Q: The target is a bacterial KTSC domain-containing protein, with this sequence: MIMQPVASSNLVSVGYDDSVNTLYIQFRNGTYKYYNVPNNVYRGLLNAPSKGRYHDAFIKNRYQYSRA

The starting design is an 82-residue minibinder: NDEELEGLTAEEFSGAMVDMIFDMSEQGISARAIKRRLARLTRKAYRRFRAKGDRDSMDFIRSNYPLLLALVERLAEEAANQ

A model of the two together, with the target as the first chain:
């Protein structure tokens, strides 16, 4: 799994491990793992014009997470 | 604006709806008005994917709709507490 830099004021990079449906998001203050995230939600994040807004709407309180 | 949405994938549409909701909320537009526009645009998108037989896109939009409604309510609540 490789982290991809993204154009965002809040997110620095994202990665996704298809084998275990785990989304990684690097914020300016640390990296977080989100568990059981469907691939199409990850693709939605990548395609979102504002990834911070997308994370807030669809990821932040929807999936269990831990600090990576 | 409605025609710009017709070419979007379900993923792109959902992201556009998030941005619309934030933008309208920042402009002071009521939760009721935001929900009405969201409902109209979502129904149109759903019908478009149904016409194509695109079940995955239909399911994605359907699963996201409650989250978008919750976003509208949360932003309205936050604005009222400022």
């Amino acid at each position: 799994m490789i982290m991809q830099p993204v154009a965002s004021s809040n997110l620095v990079s994202v990665g996704y491990d298809d084998s275990v449906n785990t989304l990684y998001i690097q914020f300016r203050n640390g990296t977080y793992k989100y568990y059981n995230v469907p691939n199409n939600v990850y693709r939605g994040l990548l395609n979102a014009p504002s990834k911070g807004r997308y994370h807030d709407a669809f990821i932040k309180n929807r999936y269990q997470y831990s600090r990576a | 604006n409605d025609e710009e949405l017709e070419g979007l994938t379900a993923e792109e549409f959902s992201g556009a709806m998030v941005d619309m909701i934030f933008d309208m909320s920042e402009q002071g537009i009521s939760a009721r008005a935001i929900k009405r526009r969201l409902a109209r645009l979502t129904r149109k998108a759903y019908r478009r994917f149904r016409a194509k037989g695109d079940r995955d896109s239909m399911d994605f939009i359907r699963s996201n709709y409650p989250l978008l409604l919750a976003l509208v309510e949360r932003l309205a609540e936050e604005a009222a507490n400022q």

What site does it cover?

A: A mostly helical patch, where the target's hydrophobic Val41, Ala57 and Phe58 lie among polar and charged residues, including Asn40, Arg43, Arg53 and Asp56. Binder helices 2 and 4 face it. Every structure and binding effect here is computed rather than measured.

Q: Assume Phe60Thr and Leu67Gly are introduced into the binder. Is binding predicted to drop?

A: Yes, it is predicted to drop sharply. On helix 4, Phe60 rests against the target's Asn40 and Val41, and Leu67 against its Phe58 and Arg62. The variant cannot be placed reliably. Both swaps remove hydrophobic bulk, and glycine may also loosen the helix.

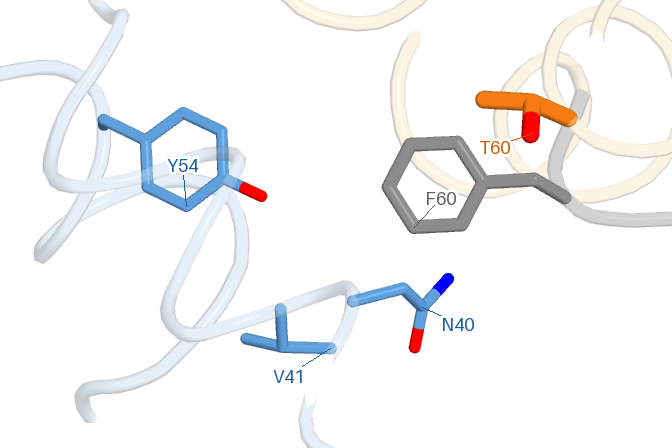
Phe60Thr near target Asn40, Val41 and Tyr54, with the old side chain gray, the new one orange and target residues blue. The close-ups each come from a single predicted structure, whose polar contacts are dashed; the text counts only contacts that most of the models share.

Q: I only have budget for improvements. Does Asp19Thr with Phe22Gln qualify?

A: It doesn't; predicted binding falls steeply. On helix 2, Asp19 touches target Pro49 and forms a salt bridge with target Arg53, which Phe22 also lies against. No dependable pose emerges, perhaps because that arginine loses both a countercharge and an aromatic neighbor.

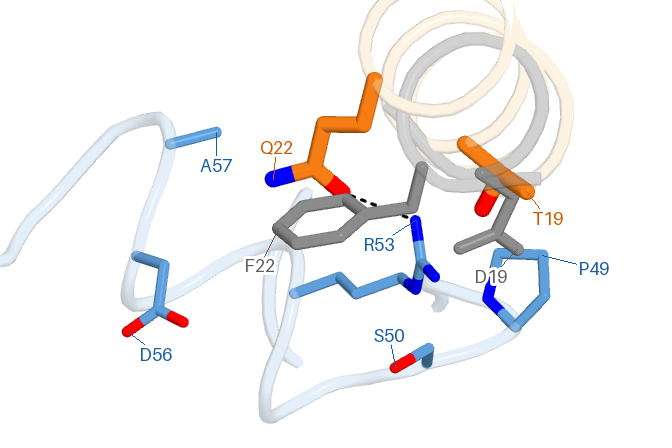
Asp19Thr and Phe22Gln near target Pro49, Arg53 and Asp56.

Q: Would Ala16Val bind less well than the parent, the best design so far?

A: No, it is predicted to bind better, and becomes the parent. Ala16 on helix 2 has no steady target contact, whereas valine grazes target Pro49. A little more nonpolar surface probably suits the proline ring.

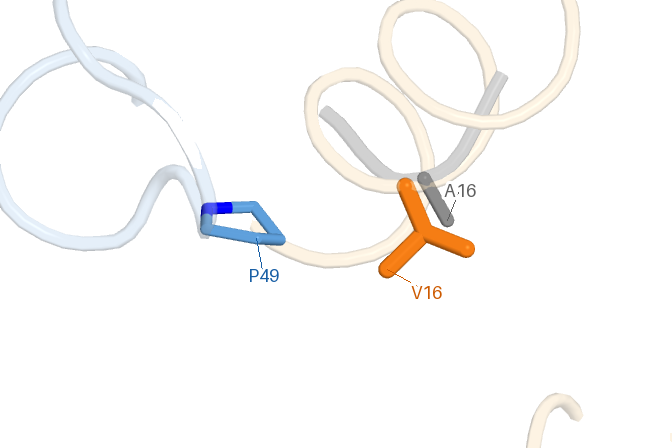
Ala16Val beside target Pro49.

Q: Suppose Asn64Arg and Leu68Pro go in. Is binding expected to drop?

A: Yes, a large drop is expected. Both original helix 4 residues lean on target Phe58, and the variant's placement is uncertain. Proline may disrupt the helix, while arginine brings charge to a hydrophobic spot.

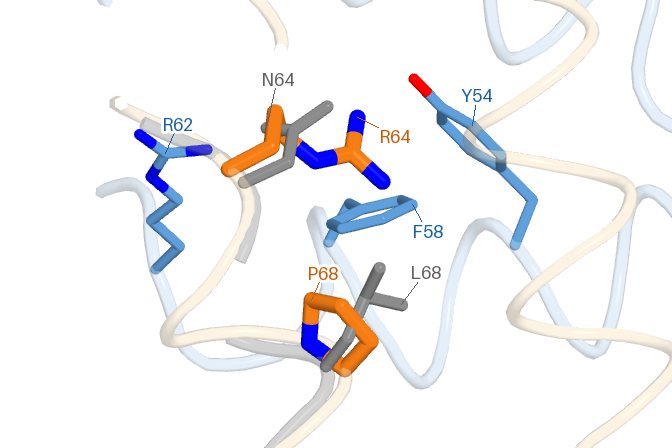
Asn64Arg and Leu68Pro overlaid on the parent's pose, near target Tyr54, Phe58 and Arg62.

Q: Does Ser14Tyr with Leu67Glu earn a place in my budget?

A: It doesn't; computed binding is far weaker. Ser14 on helix 2 and Leu67 both meet target Phe58 in the parent. With no trustworthy pose for the variant, crowding by tyrosine and an unwelcome charge beside that ring are only possibilities.

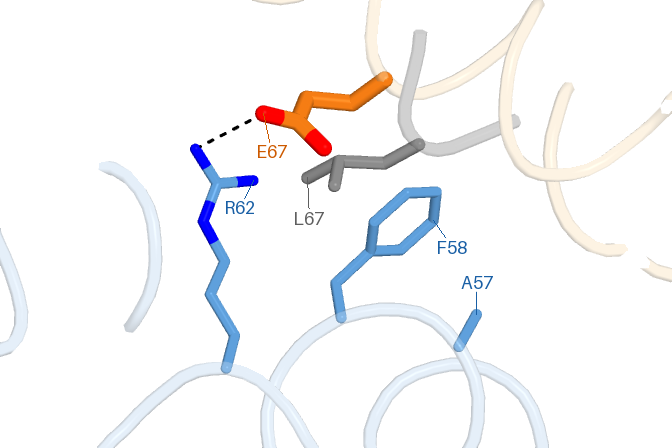
Leu67Glu near target Ala57, Phe58 and Arg62.

Q: Would Phe22Glu with Arg74Lys bind less well than the parent?

A: Yes, much less well in the prediction. Phe22 lies against target Arg53 and Asp56, and Arg74 on helix 4 forms a salt bridge with that aspartate. No clear binding arrangement emerges. Glutamate may repel the aspartate, and lysine, though positive, may not reproduce arginine's reach.

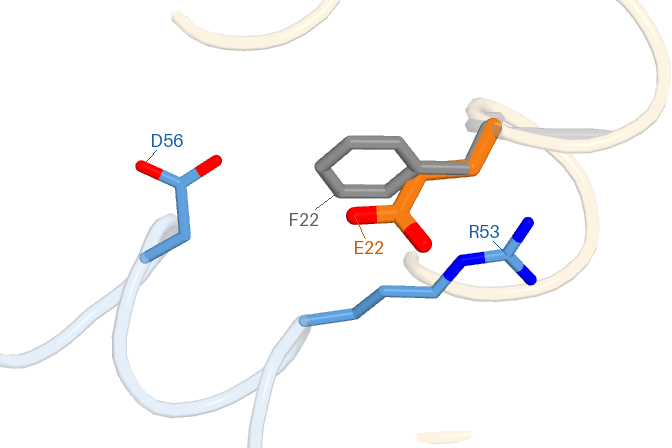
Phe22Glu overlaid on the parent's pose, near target Arg53 and Asp56.

Q: Assume Glu11Arg and Phe60His are introduced. Does predicted binding fall?

A: Yes, it is predicted to fall a long way. Glu11 on helix 2 pairs with target Arg43. Arginine still touches that residue, but replaces the salt bridge with like charges that presumably repel. His60 also loses phenylalanine's contact with target Asn40.

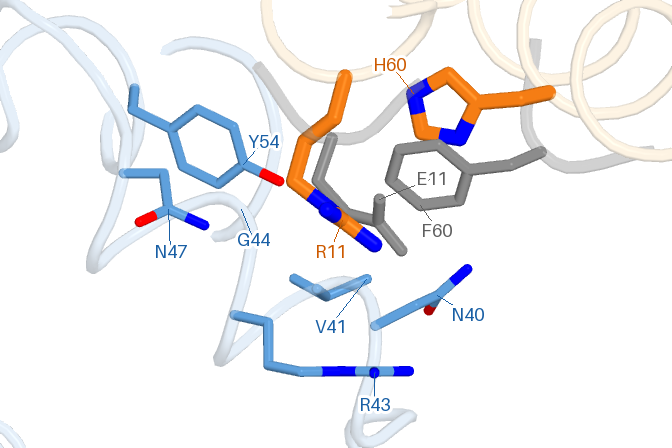
Glu11Arg and Phe60His near target Asn40, Arg43 and Gly44.

Q: Does Glu12Gln with Val72Ala qualify as an improvement?

A: It qualifies; predicted binding goes up, and both swaps carry forward. On helix 2, Glu12 only brushes target Asn47, while the neutral glutamine settles against it. Position 72 on helix 4 has no steady target contact either way. The meeting of amides may help, but neither swap is tested alone.

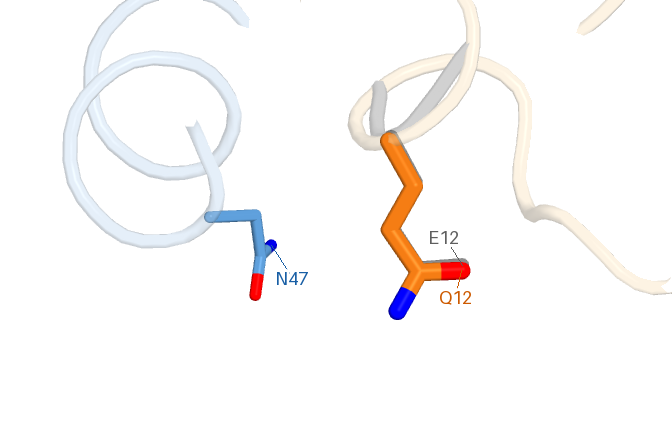
Glu12Gln beside target Asn47.

Q: Would Ser63Ala with Leu68His bind less well than this parent?

A: Yes, far less well as modelled. On helix 4, Ala63 gains contact with target Asn40, but His68 only skims target Phe58, which leucine sits against. Helix 2 gains some contacts and loses others, including Gln12's with target Asn47. Looser packing around the target's ring may contribute.

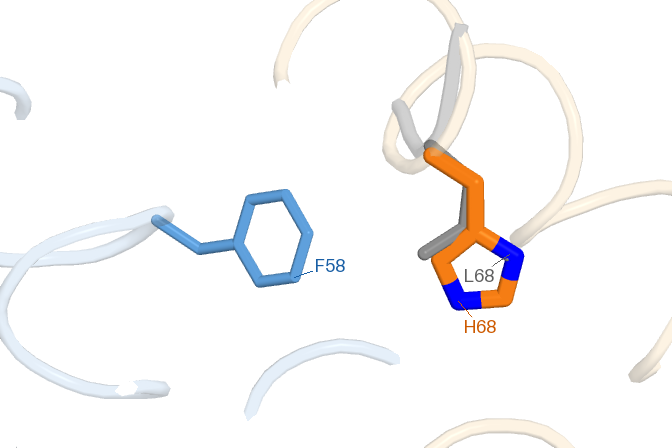
Leu68His beside target Phe58, with the parent overlaid on the variant's pose.

Q: Suppose Glu11Arg comes with Phe60Ile. Is binding predicted to drop?

A: Yes, a steep drop is predicted. Arg11 hydrogen-bonds to target Asn40 but forfeits the salt bridge to target Arg43. Ile60 keeps the target's Asn40 and loses its Val41. Charge reversal is again a suspect, though both Glu11Arg designs also replace Phe60.

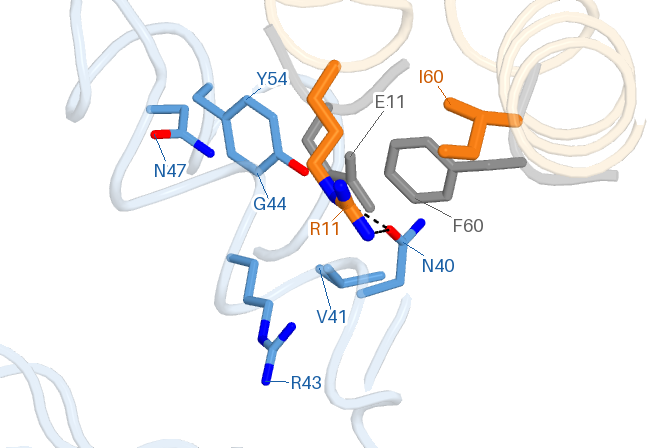
Glu11Arg and Phe60Ile near target Asn40, Val41 and Arg43.

Q: Is Leu67Ile with Arg74Phe worth my budget?

A: It isn't; expected binding is much weaker. Ile67 retains leucine's contacts with target Phe58 and Arg62. Phe74 cannot form the salt bridge to target Asp56, and binder Phe60 slips off target Val41. The lost charge pair seems the likelier cause.

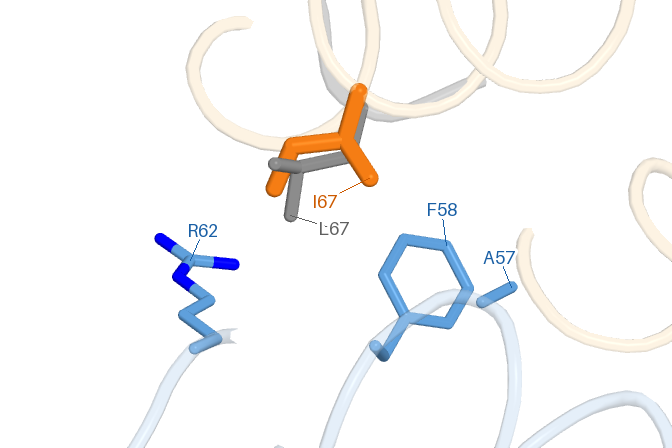
Leu67Ile near target Ala57, Phe58 and Arg62.

Q: Would Arg74His alone bind less well than the parent?

A: Yes, it is predicted to bind far less well. Histidine, shorter and mostly neutral, makes no lasting target contact, and Phe60 again leaves target Val41. This isolates position 74 and suggests that its salt bridge to target Asp56 matters greatly.

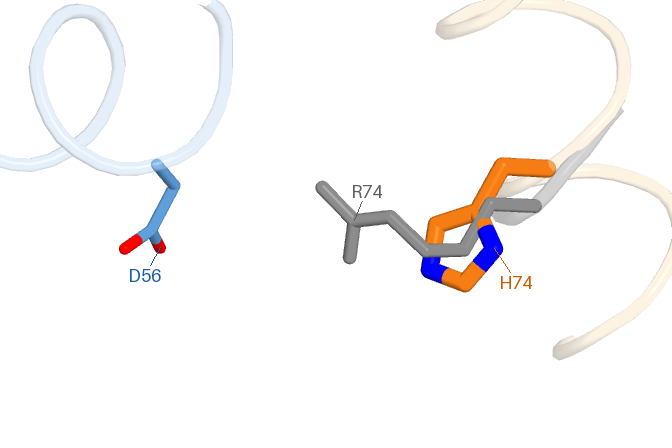
Arg74His beside target Asp56.

Q: Assume Asn64Phe and Leu68His are introduced. Is binding predicted to drop?

A: No, it is predicted to rise, making this the parent. Asn64 meets only target Phe58, while phenylalanine spans the target's Asn40, Val41 and Phe58. His68 keeps leucine's contact with that ring, and among other shifts, binder Leu71 reaches target Ala57. Leu68His fares badly alongside Ser63Ala, so its effect may depend on its neighbors, with Phe64 plausibly filling out the hydrophobic patch.

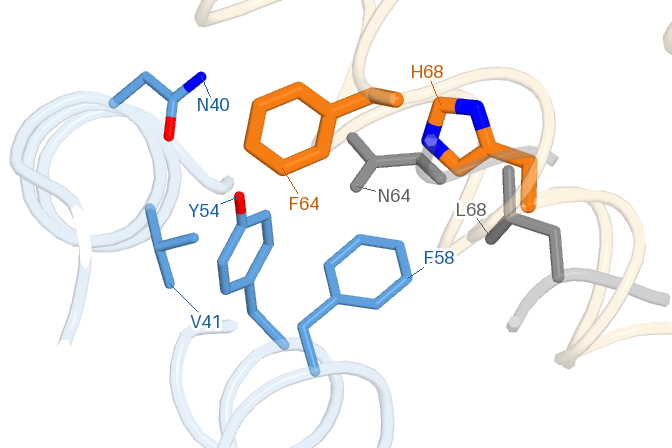
Asn64Phe and Leu68His near target Asn40, Val41, Tyr54 and Phe58.

Q: Does Leu67Gln qualify for my budget?

A: It doesn't; modelled binding goes down. Glutamine still meets target Phe58 but loses target Arg62. Leucine's nonpolar surface probably better suits the ring and the arginine's hydrocarbon stem.

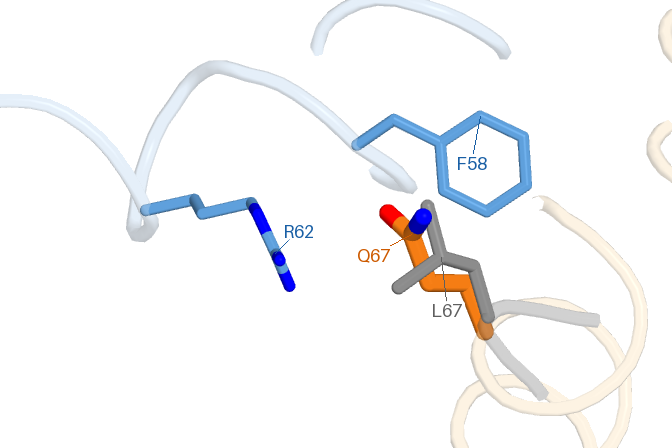
Leu67Gln near target Phe58 and Arg62.

Q: Would Phe64Leu bind less well than the parent?

A: Yes, less well by prediction. Leucine gives up the target's Asn40 and Val41 and merely brushes its Tyr54 and Phe58. Binder Phe22 also loses target Asp56. Hydrophobicity alone seems insufficient here without the ring's reach.

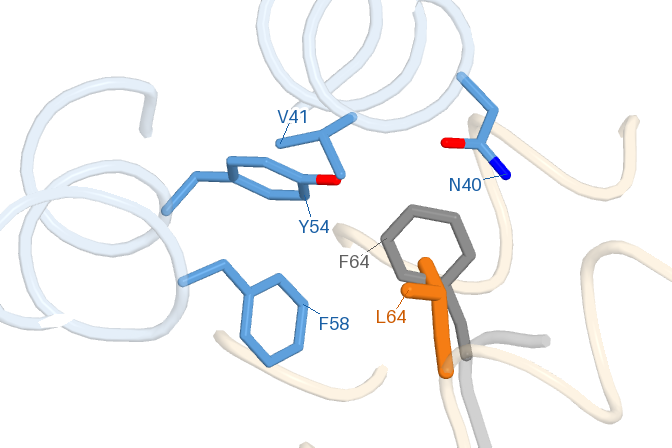
Phe64Leu near target Asn40, Val41, Tyr54 and Phe58.

Q: Suppose Ser14Thr and Asp59Glu go in. Is binding expected to drop?

A: No, it is expected to rise, and both join the parent. Thr14, like serine, lightly touches target Tyr54 and Phe58, while position 59 on helix 4 has no steady target contact before or after. Binder Ser63 gains a hydrogen bond to target Asn40, but the swapped residues' own contacts don't explain the gain.

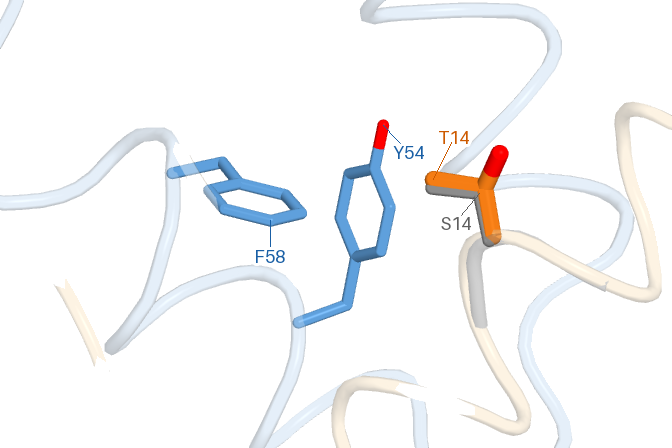
Ser14Thr near target Tyr54 and Phe58.

Q: Does Glu11Asp with Asp19Thr merit my budget?

A: It doesn't; predicted binding plunges. The parent's Glu11 and Asp19 form salt bridges with target Arg43 and Arg53, respectively, and the variant has no reliable pose. Aspartate may be too short at 11, and threonine removes the charge at 19.

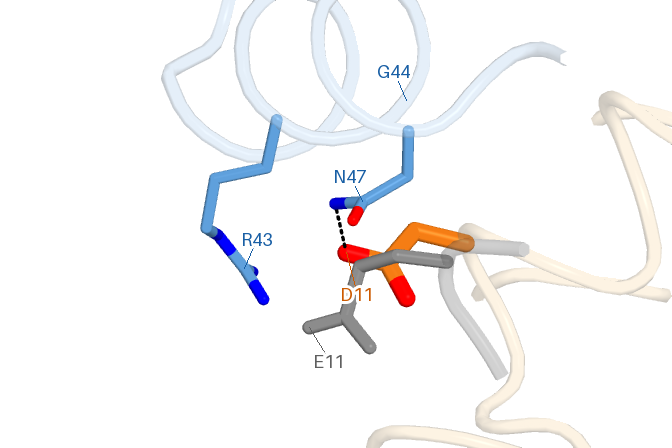
Glu11Asp near target Arg43, Gly44 and Asn47.

Q: Which design comes out best overall?

A: The one carrying Glu12Gln, Ser14Thr, Ala16Val, Asp59Glu, Asn64Phe, Leu68His and Val72Ala. It is predicted to bind far better than the start, with a confidently modelled interface: NDEELEGLTAEQFTGVMVDMIFDMSEQGISARAIKRRLARLTRKAYRRFRAKGDRDSMEFIRSFYPLHLALAERLAEEAANQ

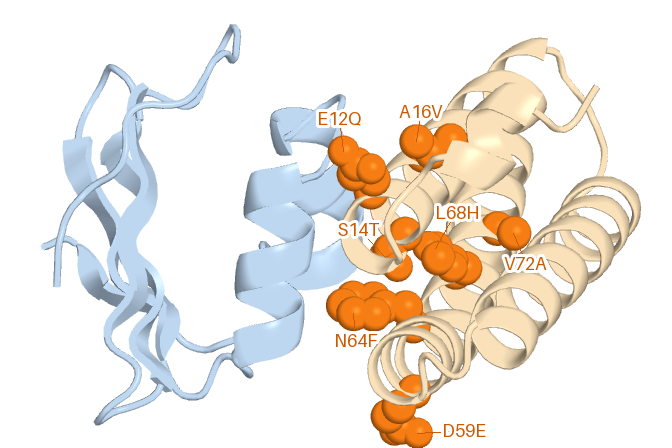
The final complex, with the target pale blue, the binder pale orange and side chains that differ from the start as orange spheres.

Q: What does this target want from a binder?

A: The predictions favor hydrophobic packing bordered by complementary charges. Around target Phe58, they favor a large aromatic at binder position 64 and leucine at 67, alongside Val18, which is never varied. They strongly favor keeping Arg74 opposite target Asp56.

On evidence from paired swaps, they also favor Glu11 facing target Arg43, Phe60 by target Asn40, and Asp19 and Phe22 at target Arg53, where the binder's untested Asp23 and Glu26 add salt bridges. At the edge, small nonpolar Val16 suits target Pro49, and neutral Gln12 may suit target Asn47.

They disfavor removing or reversing the salt-bridging charges, shrinking the interface phenylalanines, making position 67 polar and, less certainly, putting glycine or proline into helix 4.